# Mutating a nanobody against a cyclophilin TM1367-like protein

The target was a cyclophilin TM1367-like domain-containing protein from an Acidobacteriota bacterium.

Target sequence: MLPIQIQVGDLRLRGELNNIKCAQTLARLLPLTAEFQVWGDELHFEVVLEGDTGEHPDKSVNIGDIGFWSEGSTLCIFFGPTPTSPGEDPVSAVPVTIVGRVSSFEKLRTCKEAGEIILRAHLV

Starting nanobody, numbered sequentially along the chain: QVQLVESGGGLVQAEGSLRLSCLVSGDTSGLYTMGWYRQAPGKQREFVARITRSGFTRYADSVRGRFTISKDNSKKTLYLQMGSLQPEDTAVYYCRLYSFESYWGQGTQVTVSS

This is the structural model for those sequences.
């Protein structure tokens, strides 16, 4: 597990990347800055990952998950229901590979307008 | 709502060139990866090329070096420059927007005569 920081506007959250190949490839790109879009309680942005990064994709996700959509070159963070969700749990519109998690993800609901996200490895 | 309209198909001789266009209309805020697919008679639709929002490209092996995908964000238009065309490239070519709602065009016919 690689600890990371997620910054959106003034909000700084802790998270982690797991050990699968997709997550290791993402970790090598940190730090990264991107302009994000929102879709319900999901934010997402472009990330181009080299190599085979599509391990075990699924539309079933848990709240707080960080998922990667290989075909769309898109990293997603789920912090509540999405427009396709039948209830309070998120459902991804696209199959994603889970690469990590965000702690205190509910705080992301307060900064949907920020527009920019920064991911950093926590501790150099 | 998003609509994709392909154009530029037609009949061309082998070794010829053709440029396909895909005009994107509607609300495209959050525009993501776009791509081209093709479907020959009796075959399944296959990937041809895609380009990310920031401009990174990927190609099917069968078209690498002959086809070039590009876009013009100000014109909301995706392009496919097809060179060294062969009869095997004959197909209906479809534009795709890789959004969460997944949009496809109606297709444009490309026919390569031998």
């Amino acid at each position: 597990m690689l600890p990371i920081q997620i910054q959106v506007g003034d909000l700084r959250l802790r998270g982690e990347l797991n050990n699968i190949k997709c997550a290791q490839t993402l970790a090598r790109l940190l730090p990264l800055t991107a302009e994000f879009q929102v879709w319900g309680d999901e934010l997402h942005f472009e990330v181009v990952l080299e190599g085979d990064t599509g391990e075990h994709p699924d539309k079933s996700v848990n709240i707080g998950d960080i998922g990667f959509w290989s075909e769309g070159s898109t990293l997603c963070i789920f912090f509540g229901p999405t427009p396709t969700s039948p209830g309070e749990d998120p459902v991804s519109a696209v199959p994603v590979t889970i690469v990590g998690r965000v702690s205190s993800f509910e705080k992301l609901r307060t900064c949907k307008e920020a527009g920019e996200i920064i991911l950093r490895a926590h501790l150099v | 709502q998003v609509q994709l309209v392909e154009s530029g198909g037609g009949l061309v001789q082998a070794e010829g060139s053709l440029r396909l266009s895909c005009l994107v209309s509607g609300d495209t805020s959050g525009l993501y990866t776009m791509g081209w697919y093709r479907q020959a008679p009796g075959k399944q639709r296959e990937f041809v090329a895609r380009i990310t929002r920031s401009g990174f490209t990927r190609y099917a092996d069968s078209v690498r070096g002959r086809f070039t995908i590009s876009k013009d964000n100000s014109k909301k238009t995706l392009y496919l420059q097809m060179g060294s065309l062969q009869p095997e490239d004959t197909a209906v070519y479809y534009c795709r927007l890789y959004s969460f709602e997944s949009y496809w065009g109606q297709g444009t016919q490309v026919t390569v005569s031998s």

All structures and binding changes here were predicted by computer, and none was measured.

## CDR3 and the neighbouring loops

The first mutant combined Y to K at position 32 in CDR1 with F to Y at position 100 in CDR3. Y32 had hydrogen-bonded to the target's H44, while F100 lay against the target's W39, E42, H44, W69, A93 and V94. Predicted recognition of the target was better, and this mutant became the reference. K32 only grazed the target's Q37, and the binder's R53 lost a salt bridge to the target's E35. Y100, however, kept the ring's packing and added hydrogen bonds to E42 and H44. Its hydroxyl probably suited this partly polar patch, though the mutations were not tested separately.

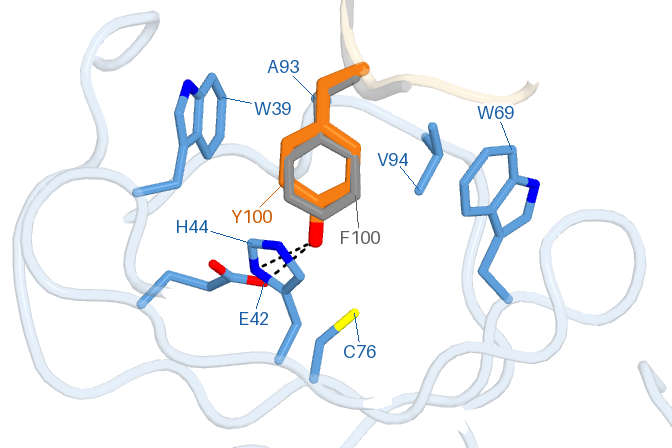
F to Y at position 100, with the old side chain gray, the new one orange, and target residues including W39, E42, H44 and W69 blue. Throughout, dashed lines are the polar contacts of just the one model drawn; the text goes by what most predictions agree on, which may be fewer bonds.

Next came M to G at position 34 and F to Y at position 56. M34 had no lasting contact with the target, and F56, in CDR2, rested on the target's V48 and E50. Compared with the reference, the binder showed a large loss of predicted affinity and could not be placed reliably. Residue 34 usually points into a nanobody's core, so glycine may have undermined CDR1.

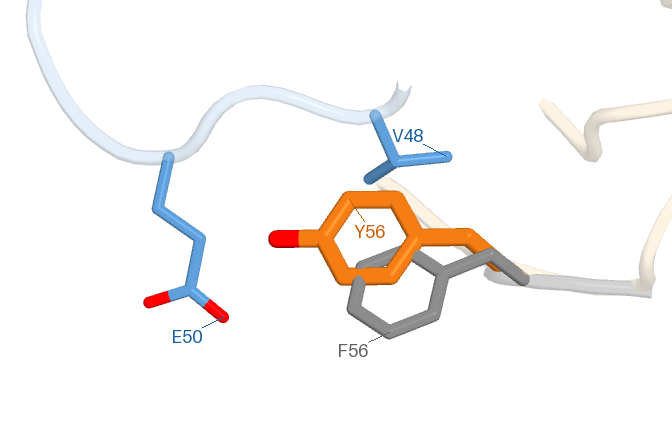
F to Y at position 56, beside the target's V48 and E50.

Three mutations then altered CDR3: Y to W at position 98, S to T at 99, and Y back to F at 100. Y98 had covered the target's W69, E71 and G72, S99 had brushed W69, and Y100 had made the hydrogen bonds just described. Introducing them sharply decreased predicted affinity, leaving no trustworthy pose. The starting design had accommodated F100, so I suspected the bulky tryptophan or the branched threonine as well as the missing hydroxyl.

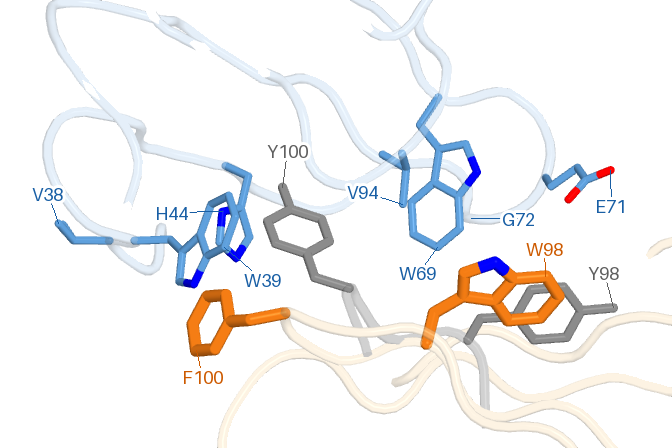
Y to F at position 100 and Y to W at 98, near the target's W39, H44, W69 and E71.

S to A at position 29 was paired with R to Y at 96. S29 had hydrogen-bonded to the target's Q37, and R96 had formed a salt bridge with the target's E71. Predicted binding went down steeply, and the complex was uncertain. Alanine cannot make that hydrogen bond and tyrosine offers no positive charge, so either loss could have mattered.

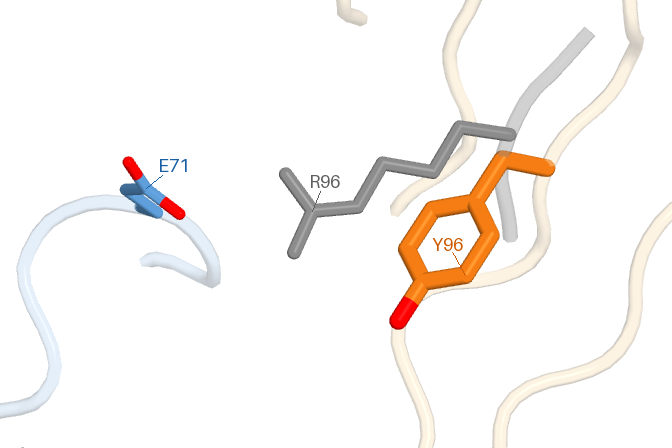
R to Y at position 96, beside the target's E71.

F to L at position 56 and Y to K at 100 replaced the rings lying on the target's V48 and on its W39 patch, respectively. Carrying both, the binder was predicted to bind far worse than the reference, without a dependable pose. Neither leucine nor lysine offers a broad, flat face, which may have been the trouble.

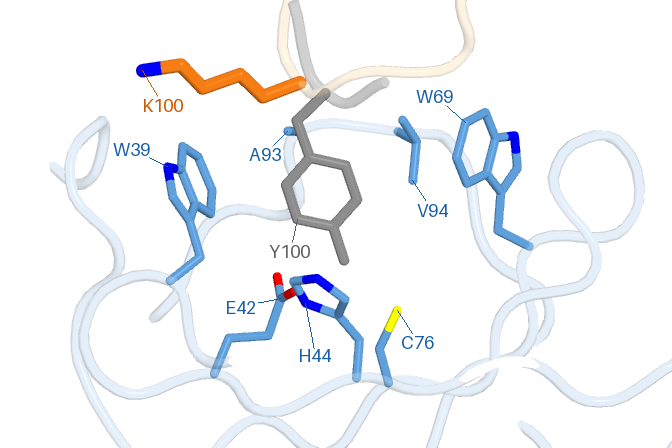
Y to K at position 100, among the target's W39, E42, H44 and W69.

The next mutant had S to A at position 29, F to L at 56 and Y to P at 98, changing residues that met the target at Q37, at V48 and E50, and around W69. Modelled recognition was much poorer, and the binder's placement was unresolved. Proline could have distorted CDR3, but both companion mutations had already appeared in poorly ranked mutants.

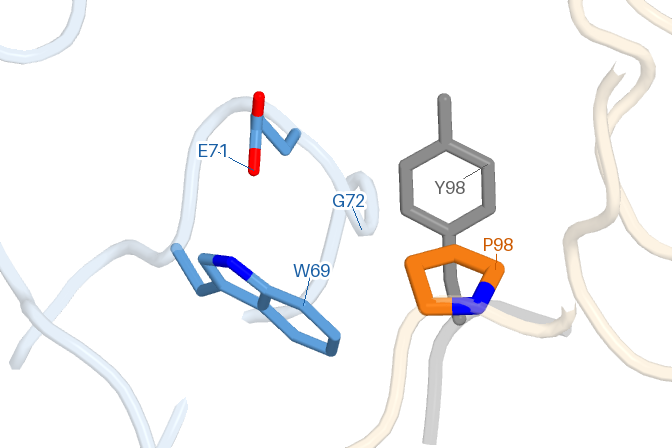
Y to P at position 98, overlaid on the reference pose near the target's W69, E71 and G72.

K to T at position 32 and R to N at 58 changed residues lightly touching the target's Q37 and L49, while Y to I at 100 changed the ring beside the target's H44. Predicted affinity fell far below that of the reference, again with no reliable complex. Isoleucine was the likeliest cause, since it could reproduce neither the ring's packing nor its hydrogen bonds.

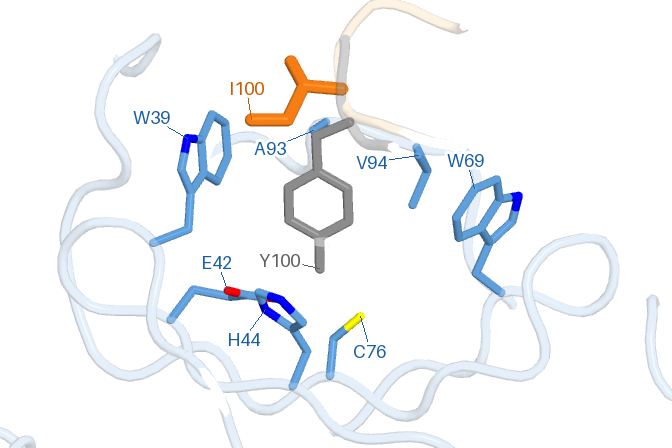
Y to I at position 100, among the target's W39, E42, H44 and W69.

## CDR2 and the target's E46 to E50 stretch

R to N at position 50 came with S to T at 54. R50 had lain along the target's E71 and hydrogen-bonded to its backbone, while S54 held the target's E46 through both backbone and side chain. These mutations left predicted affinity about unchanged, and the reference stayed. N50 hardly reached E71. T54 lost the backbone bond but still hydrogen-bonded to E46 and nestled against it, and the binder's R58 gained a bond to the target's S73. The retained hydroxyl and new contacts may have offset the losses.

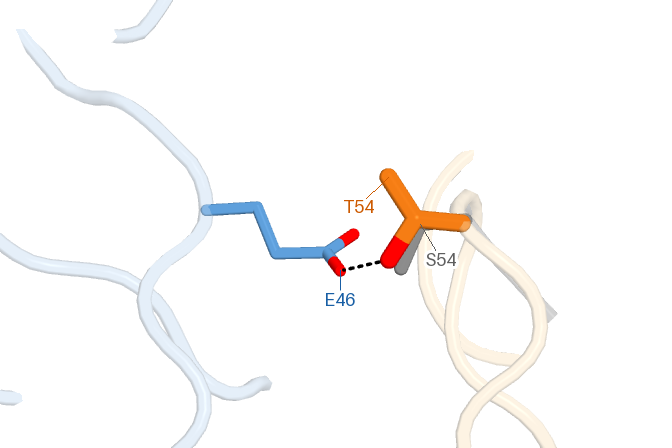
S to T at position 54, beside the target's E46.

T to A at position 33 was then combined with F to Y at 56. T33 had hydrogen-bonded to the backbone of the target's G72, and F56 still rested on the target's V48 and E50. Predicted binding went up greatly, making this the new reference. A33 had no stable contact, whereas Y56 kept the packing and added a hydrogen bond to E50. The binder's K32 now bonded to the target's H44 and leaned on W69, and its R58 bonded to the target's L49 backbone.

Tyrosine seemed well matched to a valine with a carboxylate nearby, although the smaller A33 may also have let the loops settle. The earlier loss with Y56 now pointed toward its partner, glycine at 34.

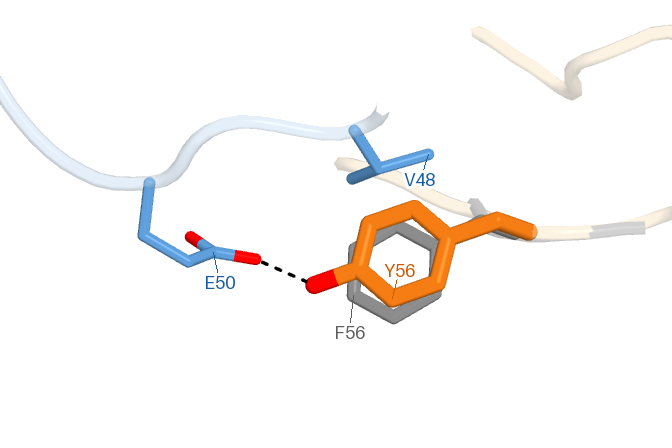
F to Y at position 56, with the target's V48 and E50.

S to Y at position 54 and Y to L at 56 changed the binder's hydrogen-bonding partners for the target's E46 and E50. This binder was predicted to bind far worse than the reference, and no convincing pose emerged. Tyrosine may have been too large for the serine's site, and leucine could not hydrogen-bond to E50.

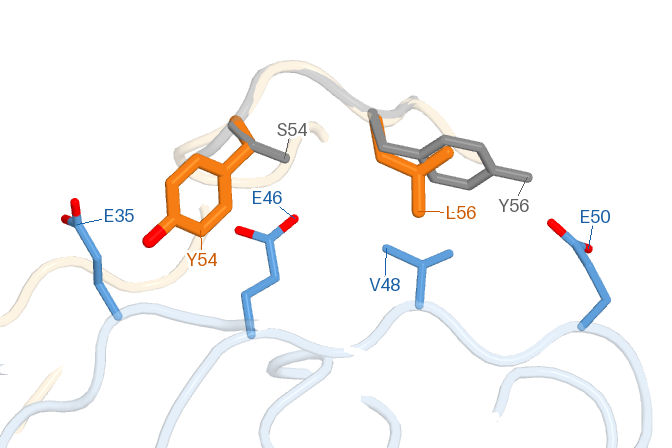
S to Y at position 54 and Y to L at 56, overlaid on the reference pose near the target's E46, V48 and E50.

## Contacts around the target's W39 and E71

Y to R at position 56 and Y to W at 100 replaced the tyrosines bonded to the target's E50 and to its E42 and H44. Predicted recognition was poorer. R56 still lay on the target's V48 but formed no salt bridge with E50. W100 kept most of the packing but lost both hydrogen-bond partners, and the binder's K32 also let go of H44. Bulk alone apparently could not replace well-placed hydroxyls.

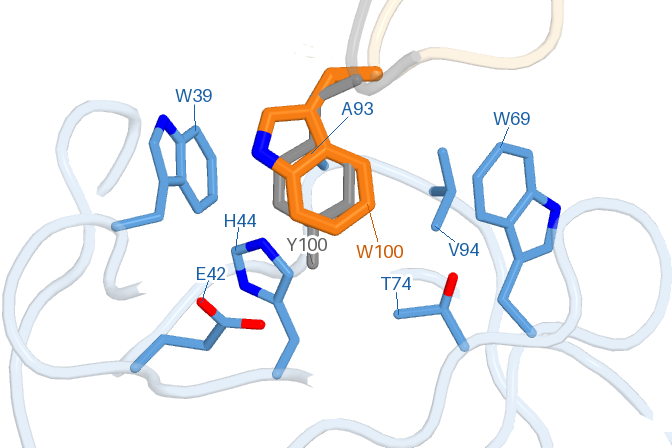
Y to W at position 100, among the target's W39, E42, H44 and W69.

R to T at position 58 accompanied Y to R at 100. R58 had bonded to the target's L49 backbone, and Y100 had spanned the patch around W39. The binder showed a large loss of computed affinity. T58 made no persistent contact, and R100 touched only the target's W39 and A93. Despite the nearby acidic E42, a positive charge seemed a poor substitute for the ring.

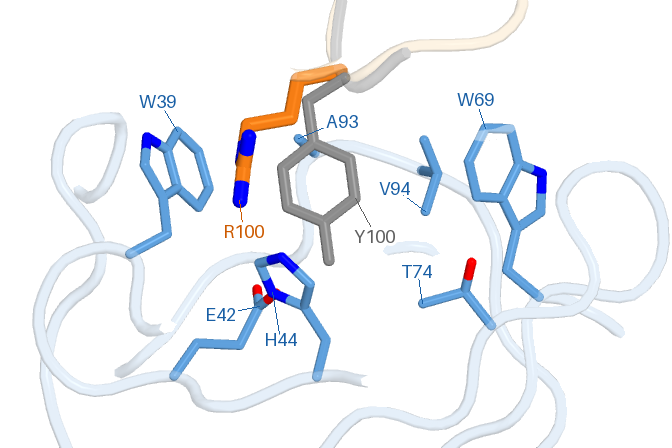
Y to R at position 100, among the target's W39, E42, H44 and A93.

Another mutant carried S to G at position 29, R to H at 50 and Y to I at 100. By then S29 only skimmed the target's Q37, while R50 still held the target's E71 and Y100 its usual patch. Introducing these greatly decreased predicted affinity and left the pose undetermined. Since asparagine had been tolerated at 50, the missing ring at 100 was my main suspect.

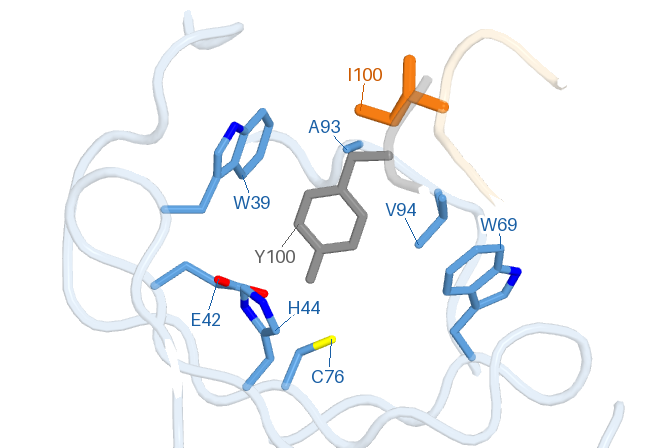
Y to I at position 100, overlaid on the reference pose near the target's W39, E42, H44 and W69.

S to Q at position 54 and R to M at 96 changed the partners of the target's E46 and E71. Expected binding dropped a long way, with no credible complex. Glutamine was perhaps too long to bond as serine had, and methionine, like tyrosine before it, could not supply a salt bridge.

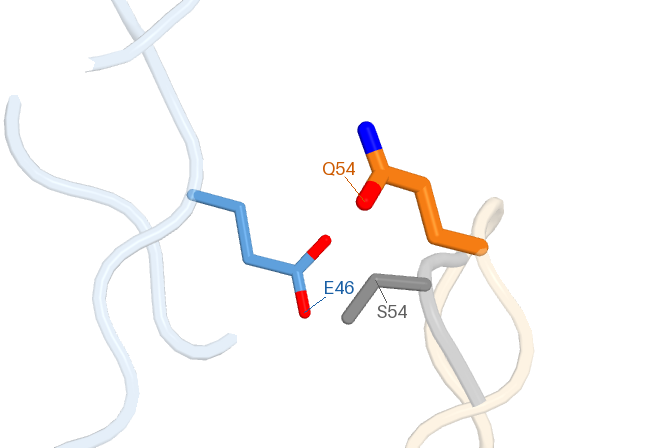
S to Q at position 54, beside the target's E46.

R to Y at position 50 was tried with Y to P at 100, replacing side chains on the target's E71 and around its W39. The binder was predicted to bind far worse than the reference and could not be positioned with confidence. Proline would strip away most of the contact at 100 and constrain the loop, which made Y50 hard to judge.

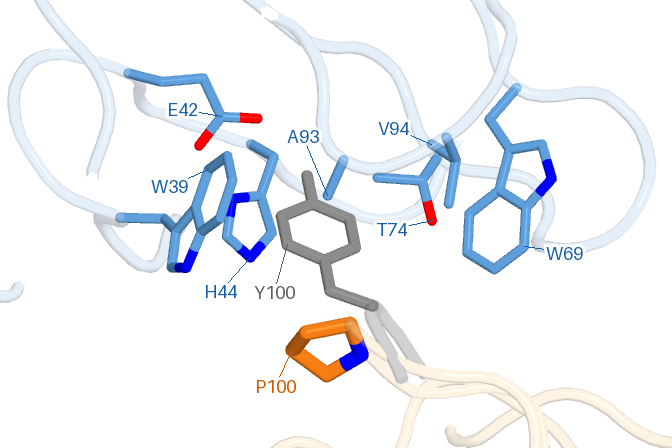
Y to P at position 100, overlaid on the reference pose near the target's W39, H44 and W69.

## CDR1 and the CDR2 turn

S to T at position 29 and S to V at 54 replaced the serines that skimmed the target's Q37 and bonded to its E46. Modelled recognition was much poorer. T29 had no regular contact, V54 sat against E46 without hydrogen bonds, and the binder's Y56 lost its bond to the target's E50. Valine is shaped much like the tolerated threonine, which suggested that the hydroxyl at 54 mattered, though the accompanying mutations and the reference differed.

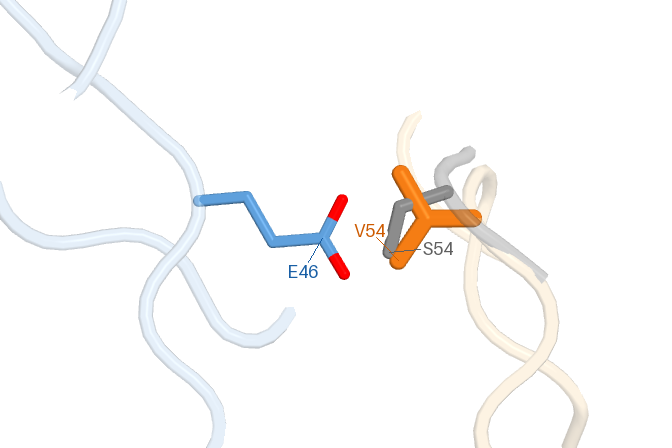
S to V at position 54, beside the target's E46.

K to R at position 32, R to Y at 50 and S to E at 54 followed. K32 had contacted the target's H44 and W69, R50 its E71, and S54 its E46. Relative to the reference, the loss of predicted affinity was large, and no pose could be trusted. Glutamate facing E46 would probably be repelled, but the other mutations may have contributed.

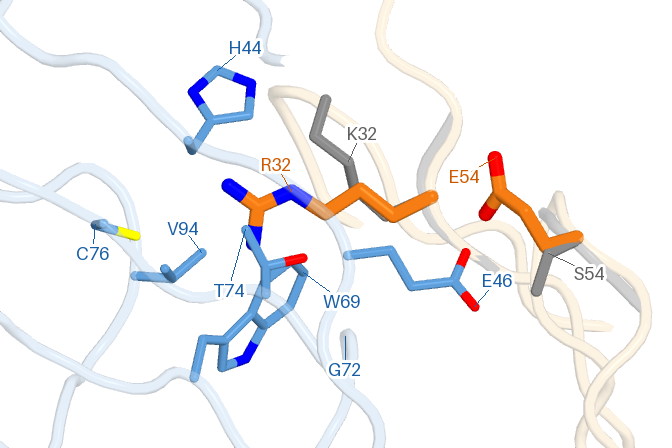
K to R at position 32 and S to E at 54, overlaid on the reference pose near the target's H44, E46 and W69.

L to A at position 31, R to K at 53 and Y to L at 98 came together. L31 had no consistent target contact, R53 just reached the target's E46, and Y98 lay on the target's W69 and E71. Introducing them increased predicted affinity, and this mutant became the reference. A31 stayed clear of the target, K53 brushed its Q37 and E46, and L98 kept both of the tyrosine's partners. A ring was apparently dispensable at 98, but these contacts did not explain the gain.

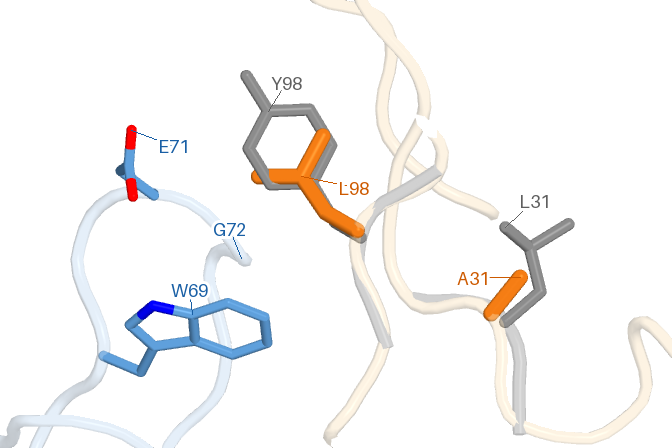
Y to L at position 98 and L to A at 31, with the target's W69, E71 and G72.

## What the target wants

That last mutant was the best overall, with a confidently modelled interface and far better predicted binding than the start. It carried A31, K32, A33, K53, Y56, L98 and Y100.

Final sequence: QVQLVESGGGLVQAEGSLRLSCLVSGDTSGAKAMGWYRQAPGKQREFVARITKSGYTRYADSVRGRFTISKDNSKKTLYLQMGSLQPEDTAVYYCRLLSYESYWGQGTQVTVSS

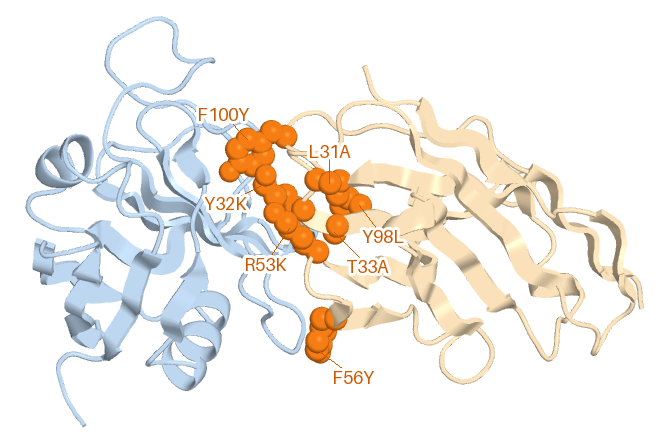
The final complex, with the target pale blue, the binder pale orange, and side chains that differ from the start as orange spheres.

The predictions favored tyrosines that both packed and hydrogen-bonded. The binder's Y100 covered the target's W39, W69, A93 and V94 while bonding to E42 and H44, and its Y56 covered the target's V48 while bonding to E50. Leucine sufficed at 98, against the target's W69, and lysine at 32 reached the target's Q37 and H44.

They also favored donors facing the target's glutamates. E46 was held by the binder's T52 and a small hydroxyl residue at 54. E71 was met by the binder's R96, R50 and framework Y37, with R50 apparently replaceable by asparagine.

The changes to avoid, by these predictions, were non-aromatic residues at 56 or 100, bulky, acidic or nonpolar residues at 54, loss of the charge at 96, proline at 98 and glycine at 34. Every mutant combined mutations, so each of these preferences remained an inference.